# Designing a minibinder against AF_1993

The target is the uncharacterized protein AF_1993 from Archaeoglobus fulgidus.

Target sequence: NYYYEANYDKELVAYDEGVFNDRVHFTSELLGPGTYRIIAGGTGIVEDIEIIDRSGNVVAKHEDTTNLLYGSSNSFVVRVNYAPPNPGEEYEATIEIYRYVEK

Starting binder sequence: SKVRIVIKITADSYEEAYRLLEEILRFALELARKLGIDMNYKIKYEDGRWEIEIFVEAEDPEVAREFAKKIEQLAREIADQMGVKVEITIEVE

Here is the predicted structure of the unmutated complex.
Amino acid sequence: NYYYEANYDKELVAYDEGVFNDRVHFTSELLGPGTYRIIAGGTGIVEDIEIIDRSGNVVAKHEDTTNLLYGSSNSFVVRVNYAPPNPGEEYEATIEIYRYVEK
Amino acid sequence: SKVRIVIKITADSYEEAYRLLEEILRFALELARKLGIDMNYKIKYEDGRWEIEIFVEAEDPEVAREFAKKIEQLAREIADQMGVKVEITIEVE
């Protein structure tokens, strides 16, 4: 992780945050080919990070991380699904997406 | 046809492992472009090792096998030149 960032600049391509009390999702714009860091956070539960192709099909689902280093030779959309830690409980949800570009 | 290539890189220096990973990824992306196939990948660092998972899908199983073979050959060649250890797993569907 450290050395990858030493050779690349990061460009923030998506950021959002909010306060919710129900299930919500964030859906990115269509992202071009490249390597991305996807960081989902807040005080709620991040259920998964989904990768969606340009036809609208979910082609990958990541349930085991909230800080994903992912890349593709094609365009894709990121969708992050959030849930309250307890039913009806207010929580914060955040999303940051960076694109790596060569220095 | 679907191919999953997992490459685990163990090296004496963190920078050497990273460089091998970067060279493999650069070659794989170029080869995928030349063969007209879609490629995606996931990179992680666990237990002192870099791991890259490369996923491709090709209509022609021969193209998928050619991709996997060339990536494995390149990874082993560069790893040997650098004195870096690699473990390579290839799954073809």

All structures here come from modelling, and every effect on binding is predicted from them rather than measured.

## Round 1

Would the binder with Tyr14Ile and Met39Ser be predicted to bind less well than the starting design?

Result: Yes, weaker binding is predicted, so the start remains the working design. Binder Tyr14, in the first helix, rests against target Tyr3, while binder Met39, in the second strand, hydrogen-bonds through its backbone to target Ser73. The variant cannot be placed reliably on the target, so its contacts offer no explanation and neither replacement can be singled out.

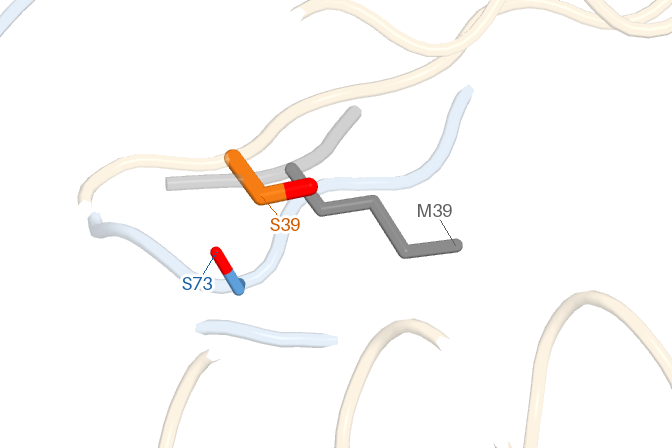
Met39Ser near target Ser73, with the old side chain gray, the new one orange and the target blue. In every panel, a dashed line is a polar contact in that particular model; a bond that most other predictions lack is treated as absent in the text.

## Round 2

Tyr45Ile with Trp50Phe: keep or toss, binding-wise?

Result: Keep; predicted binding improves, and both enter the working design. In the binder's second strand, Ile45 meets target Asn1, whereas the tyrosine had no steady partner. In its third strand, Phe50 gives up the tryptophan's contact with that same residue. Binder Tyr41 also gains contact with target Ser72. The pair may let the second strand sit better, but their contributions cannot be separated.

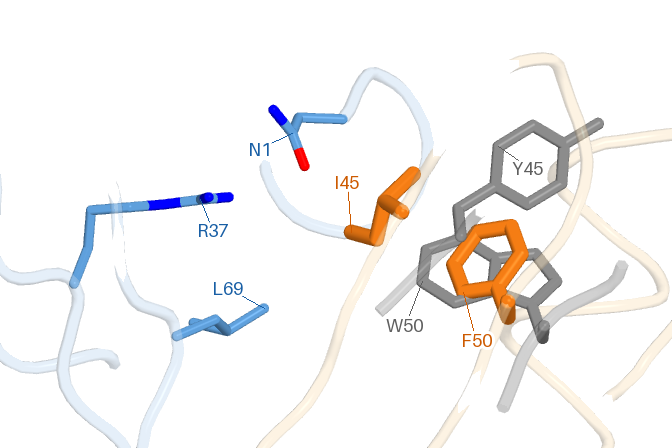
Tyr45Ile and Trp50Phe with target Asn1, Arg37 and Leu69.

## Round 3

Is it true that Tyr18Val with Asp38Trp would leave predicted binding unaffected?

Result: No, binding is predicted to drop, and the working design stands. In the binder's first helix, Tyr18 lies against target Tyr3 and Tyr4, but valine reaches only the former. In the second strand, Trp38 trades the aspartate's hydrogen bond to target Asn74 for packing against target Asp53, Val59 and Asn74 and a hydrogen bond to target Ser72. Meanwhile, binder Tyr41 stops packing against target Thr35 and Ser72, suggesting that the new contacts come at the expense of the existing fit.

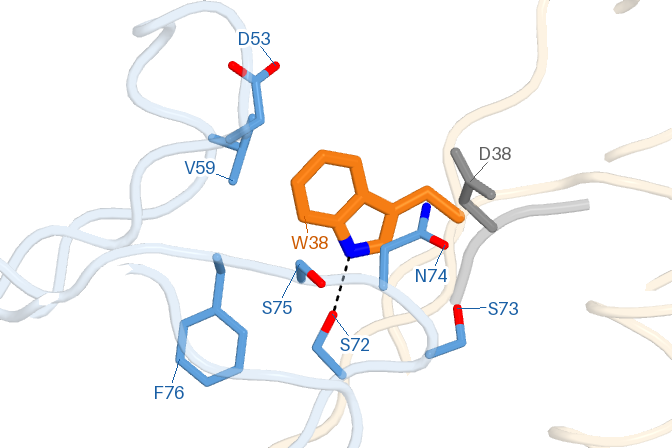
Asp38Trp with target residues including Asp53, Val59, Ser72 and Asn74.

## Round 4

Would Leu21Ile with Asp38Tyr be expected to weaken binding relative to the working design?

Result: Yes, weaker binding is expected, and neither is kept. Binder Leu21, in the first helix, only grazes target Tyr4, and isoleucine has no lasting contact. Binder Tyr38 leans on target Asn74 without the aspartate's hydrogen bond. Although binder Glu22 gains contact with target Tyr3, binder Tyr41 loses the same packing as in round 3. The repetition hints that a large ring at position 38 disturbs the strand, though neither round isolates it.

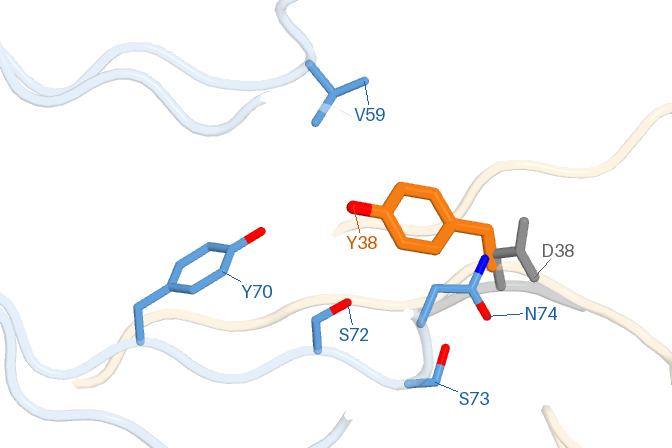
Asp38Tyr with target Val59, Tyr70, Ser72, Ser73 and Asn74.

## Round 5

Glu22Phe with Asp38Thr: keep or toss?

Result: Keep; modelled binding improves, and both are carried forward. Binder Glu22, in the first helix, touches and hydrogen-bonds to target Tyr8, but sits near the similarly negative target Glu102. Phenylalanine removes that charge and nestles against target Tyr8, Thr35 and Tyr100, a largely aromatic patch that plausibly suits its ring. Binder Thr38 preserves the hydrogen bond to target Asn74.

The backbones of binder Ile37 and Met39 gain hydrogen bonds to target Ser73 and Ser72, respectively, while binder Asn40 loses its packing with target Tyr70. The improvement belongs to the two replacements together.

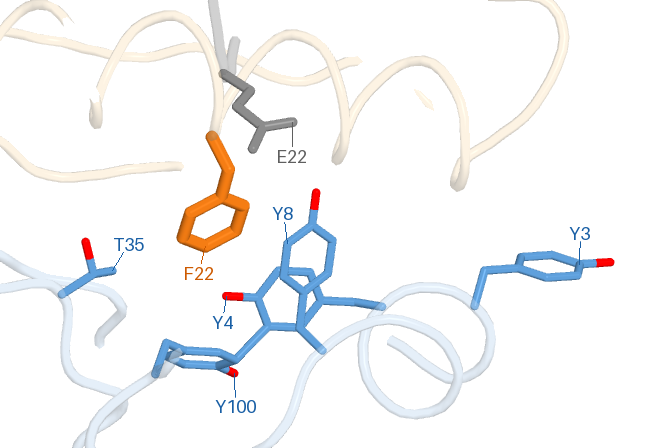
Glu22Phe with target Tyr3, Tyr4, Tyr8, Thr35 and Tyr100.

## Round 6

Is it true that Ile43Tyr would leave computed binding unaffected?

Result: No, predicted binding falls sharply, so isoleucine stays. Binder Ile43, in the second strand, pairs backbone to backbone with Leu69 in a target strand and also packs against it. With tyrosine, modelling finds no dependable bound arrangement. A reasonable inference is that the longer, more polar ring does not fit where the strands meet.

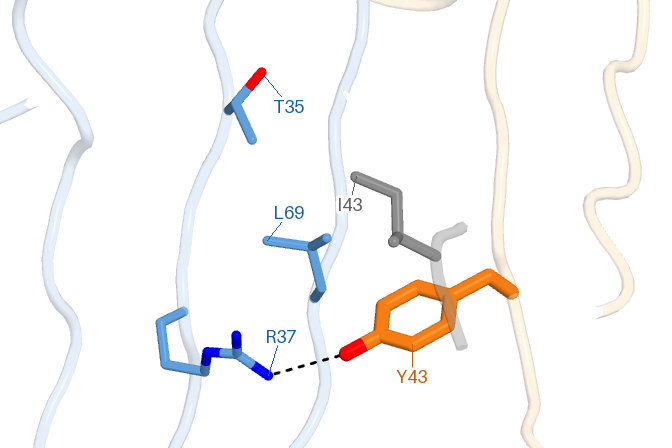
Ile43Tyr with target Thr35, Arg37 and Leu69.

## Round 7

Would the Tyr14Ala variant be expected to bind less well than the working design?

Result: No, comparable binding is expected, and the working design is unchanged. Binder Tyr14 now only brushes target Asn1, and alanine makes no steady contact, so there is probably little to lose. Binder Glu15 gains contact with target Tyr3, and binder Tyr18 touches target Asn1 and hydrogen-bonds to target Arg37. Binder Phe22 loses target Tyr100, which may offset these gains.

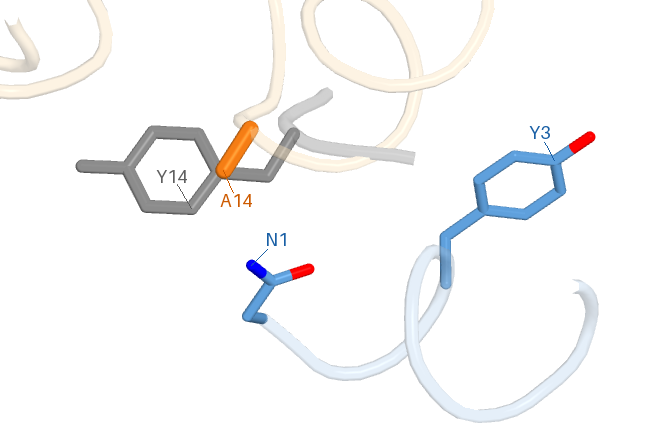
Tyr14Ala with target Asn1 and Tyr3.

## Round 8

Thr38His: keep or toss, as far as binding goes?

Result: Toss; computed binding worsens. Histidine retains the hydrogen bond to target Asn74 and adds packing there, so the local contacts do not explain the loss. Farther away, binder Tyr18 exchanges target Tyr4 for target Glu5 and Tyr8, and binder Glu23 approaches the like charge of target Glu102. As with tryptophan and tyrosine, a ring at position 38 may shift the binder unfavorably.

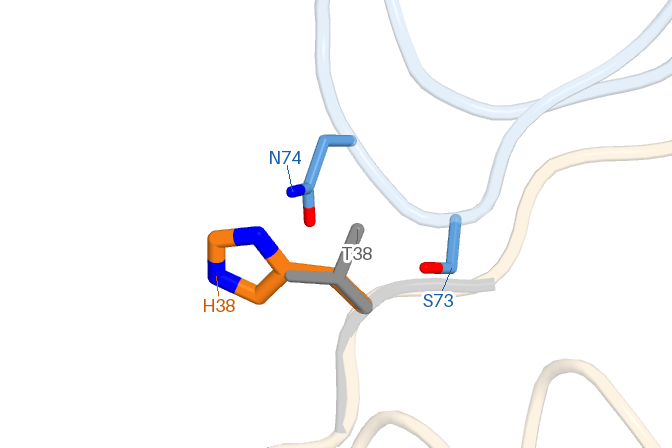
Thr38His with target Ser73 and Asn74.

## Round 9

Is it true that Lys42Arg would make no difference to modelled binding?

Result: No, binding is predicted to rise, and arginine joins the working design. Binder Lys42, in the second strand, only skims target His62, Leu69 and Tyr70. Arginine lies against target His62 and Leu68 and forms a salt bridge with target Asp64. Both side chains are positive, so the gain likely comes from arginine's longer reach and broad, flat tip.

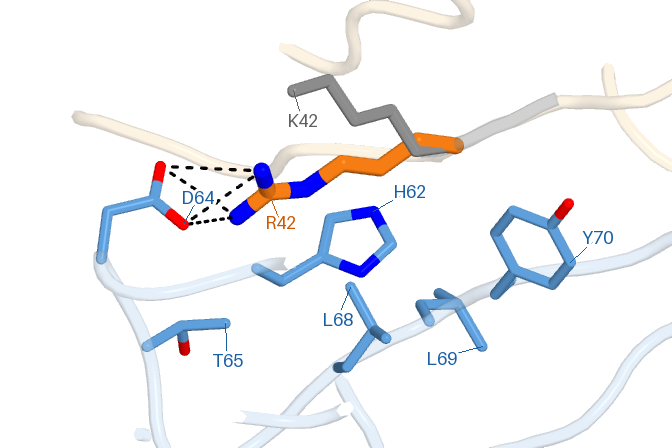
Lys42Arg with target residues including His62, Asp64 and Leu68.

## Round 10

With binder Arg42 in place, would Ile43Tyr be expected to weaken binding?

Result: Yes, far weaker binding is expected, and the replacement is dropped. Binder Ile43 still provides packing and a backbone hydrogen bond to target Leu69, while the tyrosine variant again has no trustworthy placement. The neighboring arginine does not rescue it, which supports the idea of limited room at position 43.

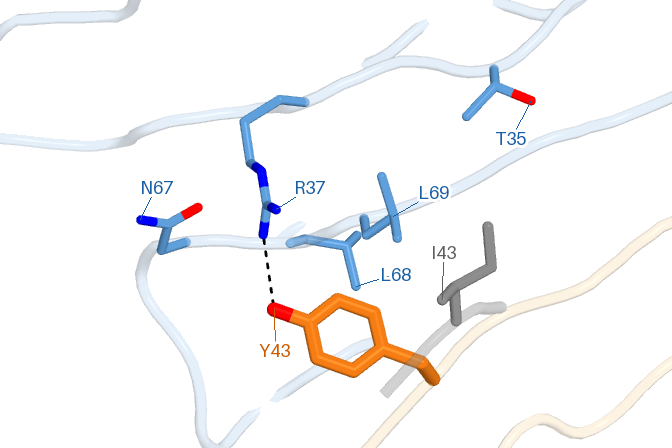
Ile43Tyr with target Thr35, Arg37, Asn67, Leu68 and Leu69.

## Round 11

Thr38Asn: keep or toss, binding-wise?

Result: Either; predicted binding is about the same, and the working design retains threonine. Both side chains hydrogen-bond to Asn74 in a target loop. Binder Tyr18, Asn40 and Arg42 gain hydrogen bonds to target Tyr4, Tyr70 and His62, respectively, without evident benefit. Position 38 appears to accept small polar side chains more readily than rings.

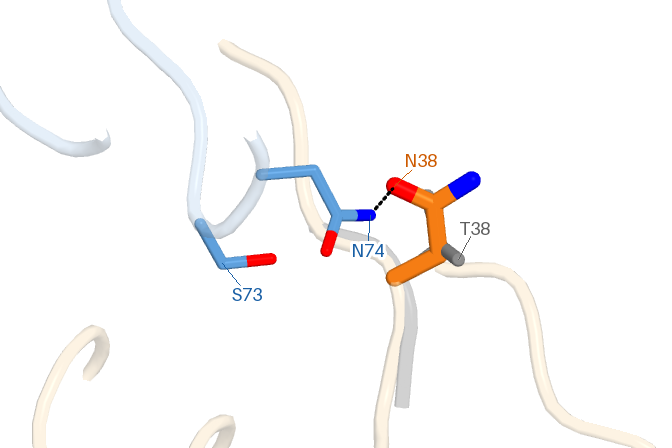
Thr38Asn with target Ser73 and Asn74.

## Round 12

Is it true that Tyr18Gln with Ile37Leu would leave predicted binding unchanged?

Result: No, modelled binding drops, and neither is adopted. Binder Tyr18 lightly touches target Tyr4, Tyr8, Arg37 and Tyr100, whereas glutamine settles against target Tyr3 and hydrogen-bonds to its backbone. In a binder loop, Leu37 has only a glancing contact with target Ser73 in place of the isoleucine's backbone hydrogen bond.

Binder Tyr14, Phe22 and Thr38 add contacts with target Tyr2, Tyr3 and Asn74, respectively. However, binder Phe22 leaves target Thr35, and binder Tyr41 loses its hydrogen bond to the backbone of target Gly34. The pair may draw the helix toward the target's N-terminus at a cost to the central contacts.

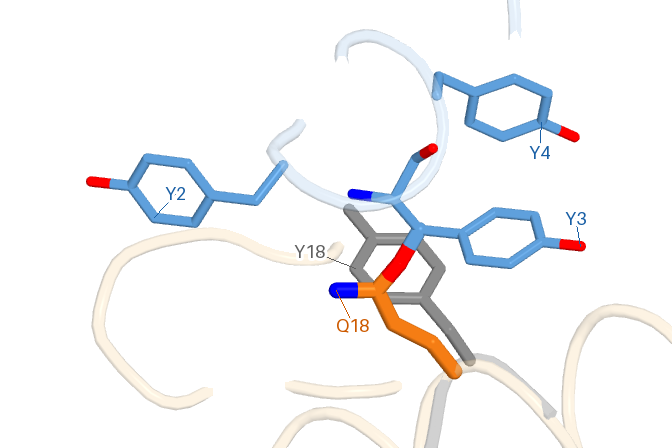
Tyr18Gln with target Tyr2, Tyr3 and Tyr4, the old binder overlaid on the new pose.

## Round 13

Would the variant with Asn40Ser and Ile43Val be predicted to bind less well than the working design?

Result: Yes, much weaker binding is predicted, so both are set aside. In the binder's second strand, Ser40 touches target Tyr70 and Ser72 but lacks the asparagine's hydrogen bond to the latter. Binder Val43 keeps both kinds of contact with target Leu69.

Binder Phe22 loses target Thr35, and binder Tyr41 loses target Gly34 and Ser72 while gaining target Tyr70. A hydrogen bond from binder Arg42 to target His62 and a salt bridge from binder Lys44 to target Asp64 fail to compensate. The shorter side chains may loosen the fit, but the contacts do not fully explain so large a loss or show which replacement causes it.

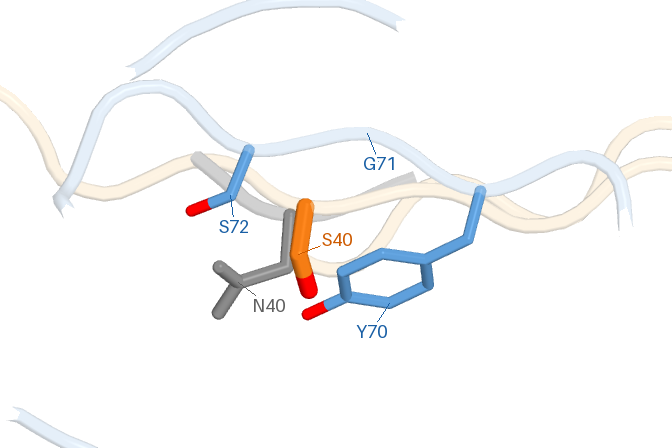
Asn40Ser with target Tyr70, Gly71 and Ser72.

## Round 14

Arg19Thr with Tyr41Gln: keep or toss?

Result: Toss; predicted binding worsens greatly. Binder Arg19, in the first helix, scarcely reaches target Tyr8. Binder Tyr41, by contrast, hydrogen-bonds to target Gly34 and Thr35, covers target Thr35, Gly71 and Ser72, and pairs with the backbone of that Gly71. The variant yields no reliable complex. Losing the aromatic ring is the likelier cause, although neither replacement is tested alone.

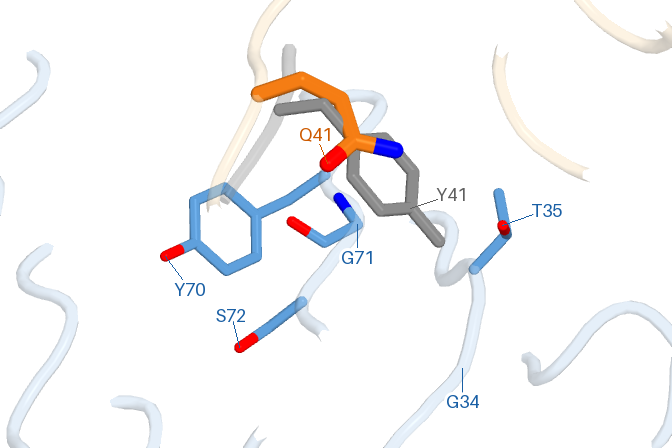
Tyr41Gln with target Gly34, Thr35, Tyr70, Gly71 and Ser72.

## What the target wants from a binder

The best design is that of round 9, carrying Glu22Phe, Asp38Thr, Lys42Arg, Tyr45Ile and Trp50Phe. It is predicted to bind far better than the start, and its interface is modelled with confidence.

Final binder sequence: SKVRIVIKITADSYEEAYRLLFEILRFALELARKLGITMNYRIKIEDGRFEIEIFVEAEDPEVAREFAKKIEQLAREIADQMGVKVEITIEVE

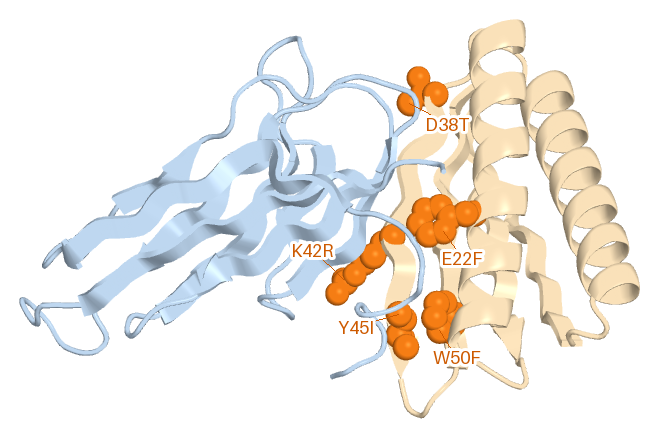
The final complex, with the target pale blue, the binder pale orange and side chains that differ from the start as orange spheres.

The predictions favor a binder strand whose Met39, Tyr41 and Ile43 pair with the backbone of target Ser73, Gly71 and Leu69. Along it, they prefer a small polar residue at 38 for target Asn74 and arginine at 42 for target His62, Asp64 and Leu68. Paired replacements also support keeping binder Asn40 for its hydrogen bond and Tyr41 for its ring and hydroxyl, and combining Ile45 with Phe50.

On the binder's first helix, the favored design sets an uncharged aromatic at 22 against target Tyr8, Thr35 and Tyr100. Binder Arg26 forms a salt bridge with target Glu102, and binder Leu29 rests on target Ser73. The ring at binder position 14 appears dispensable.

The predictions disfavor rings at binder position 38 and, strongly, tyrosine at 43. On the evidence of paired replacements only, they also argue against replacing binder Tyr18 or Tyr41, or shortening positions 40 and 43 together. Extra contacts at the edges seem to count for less than preserving the fit around binder Tyr41.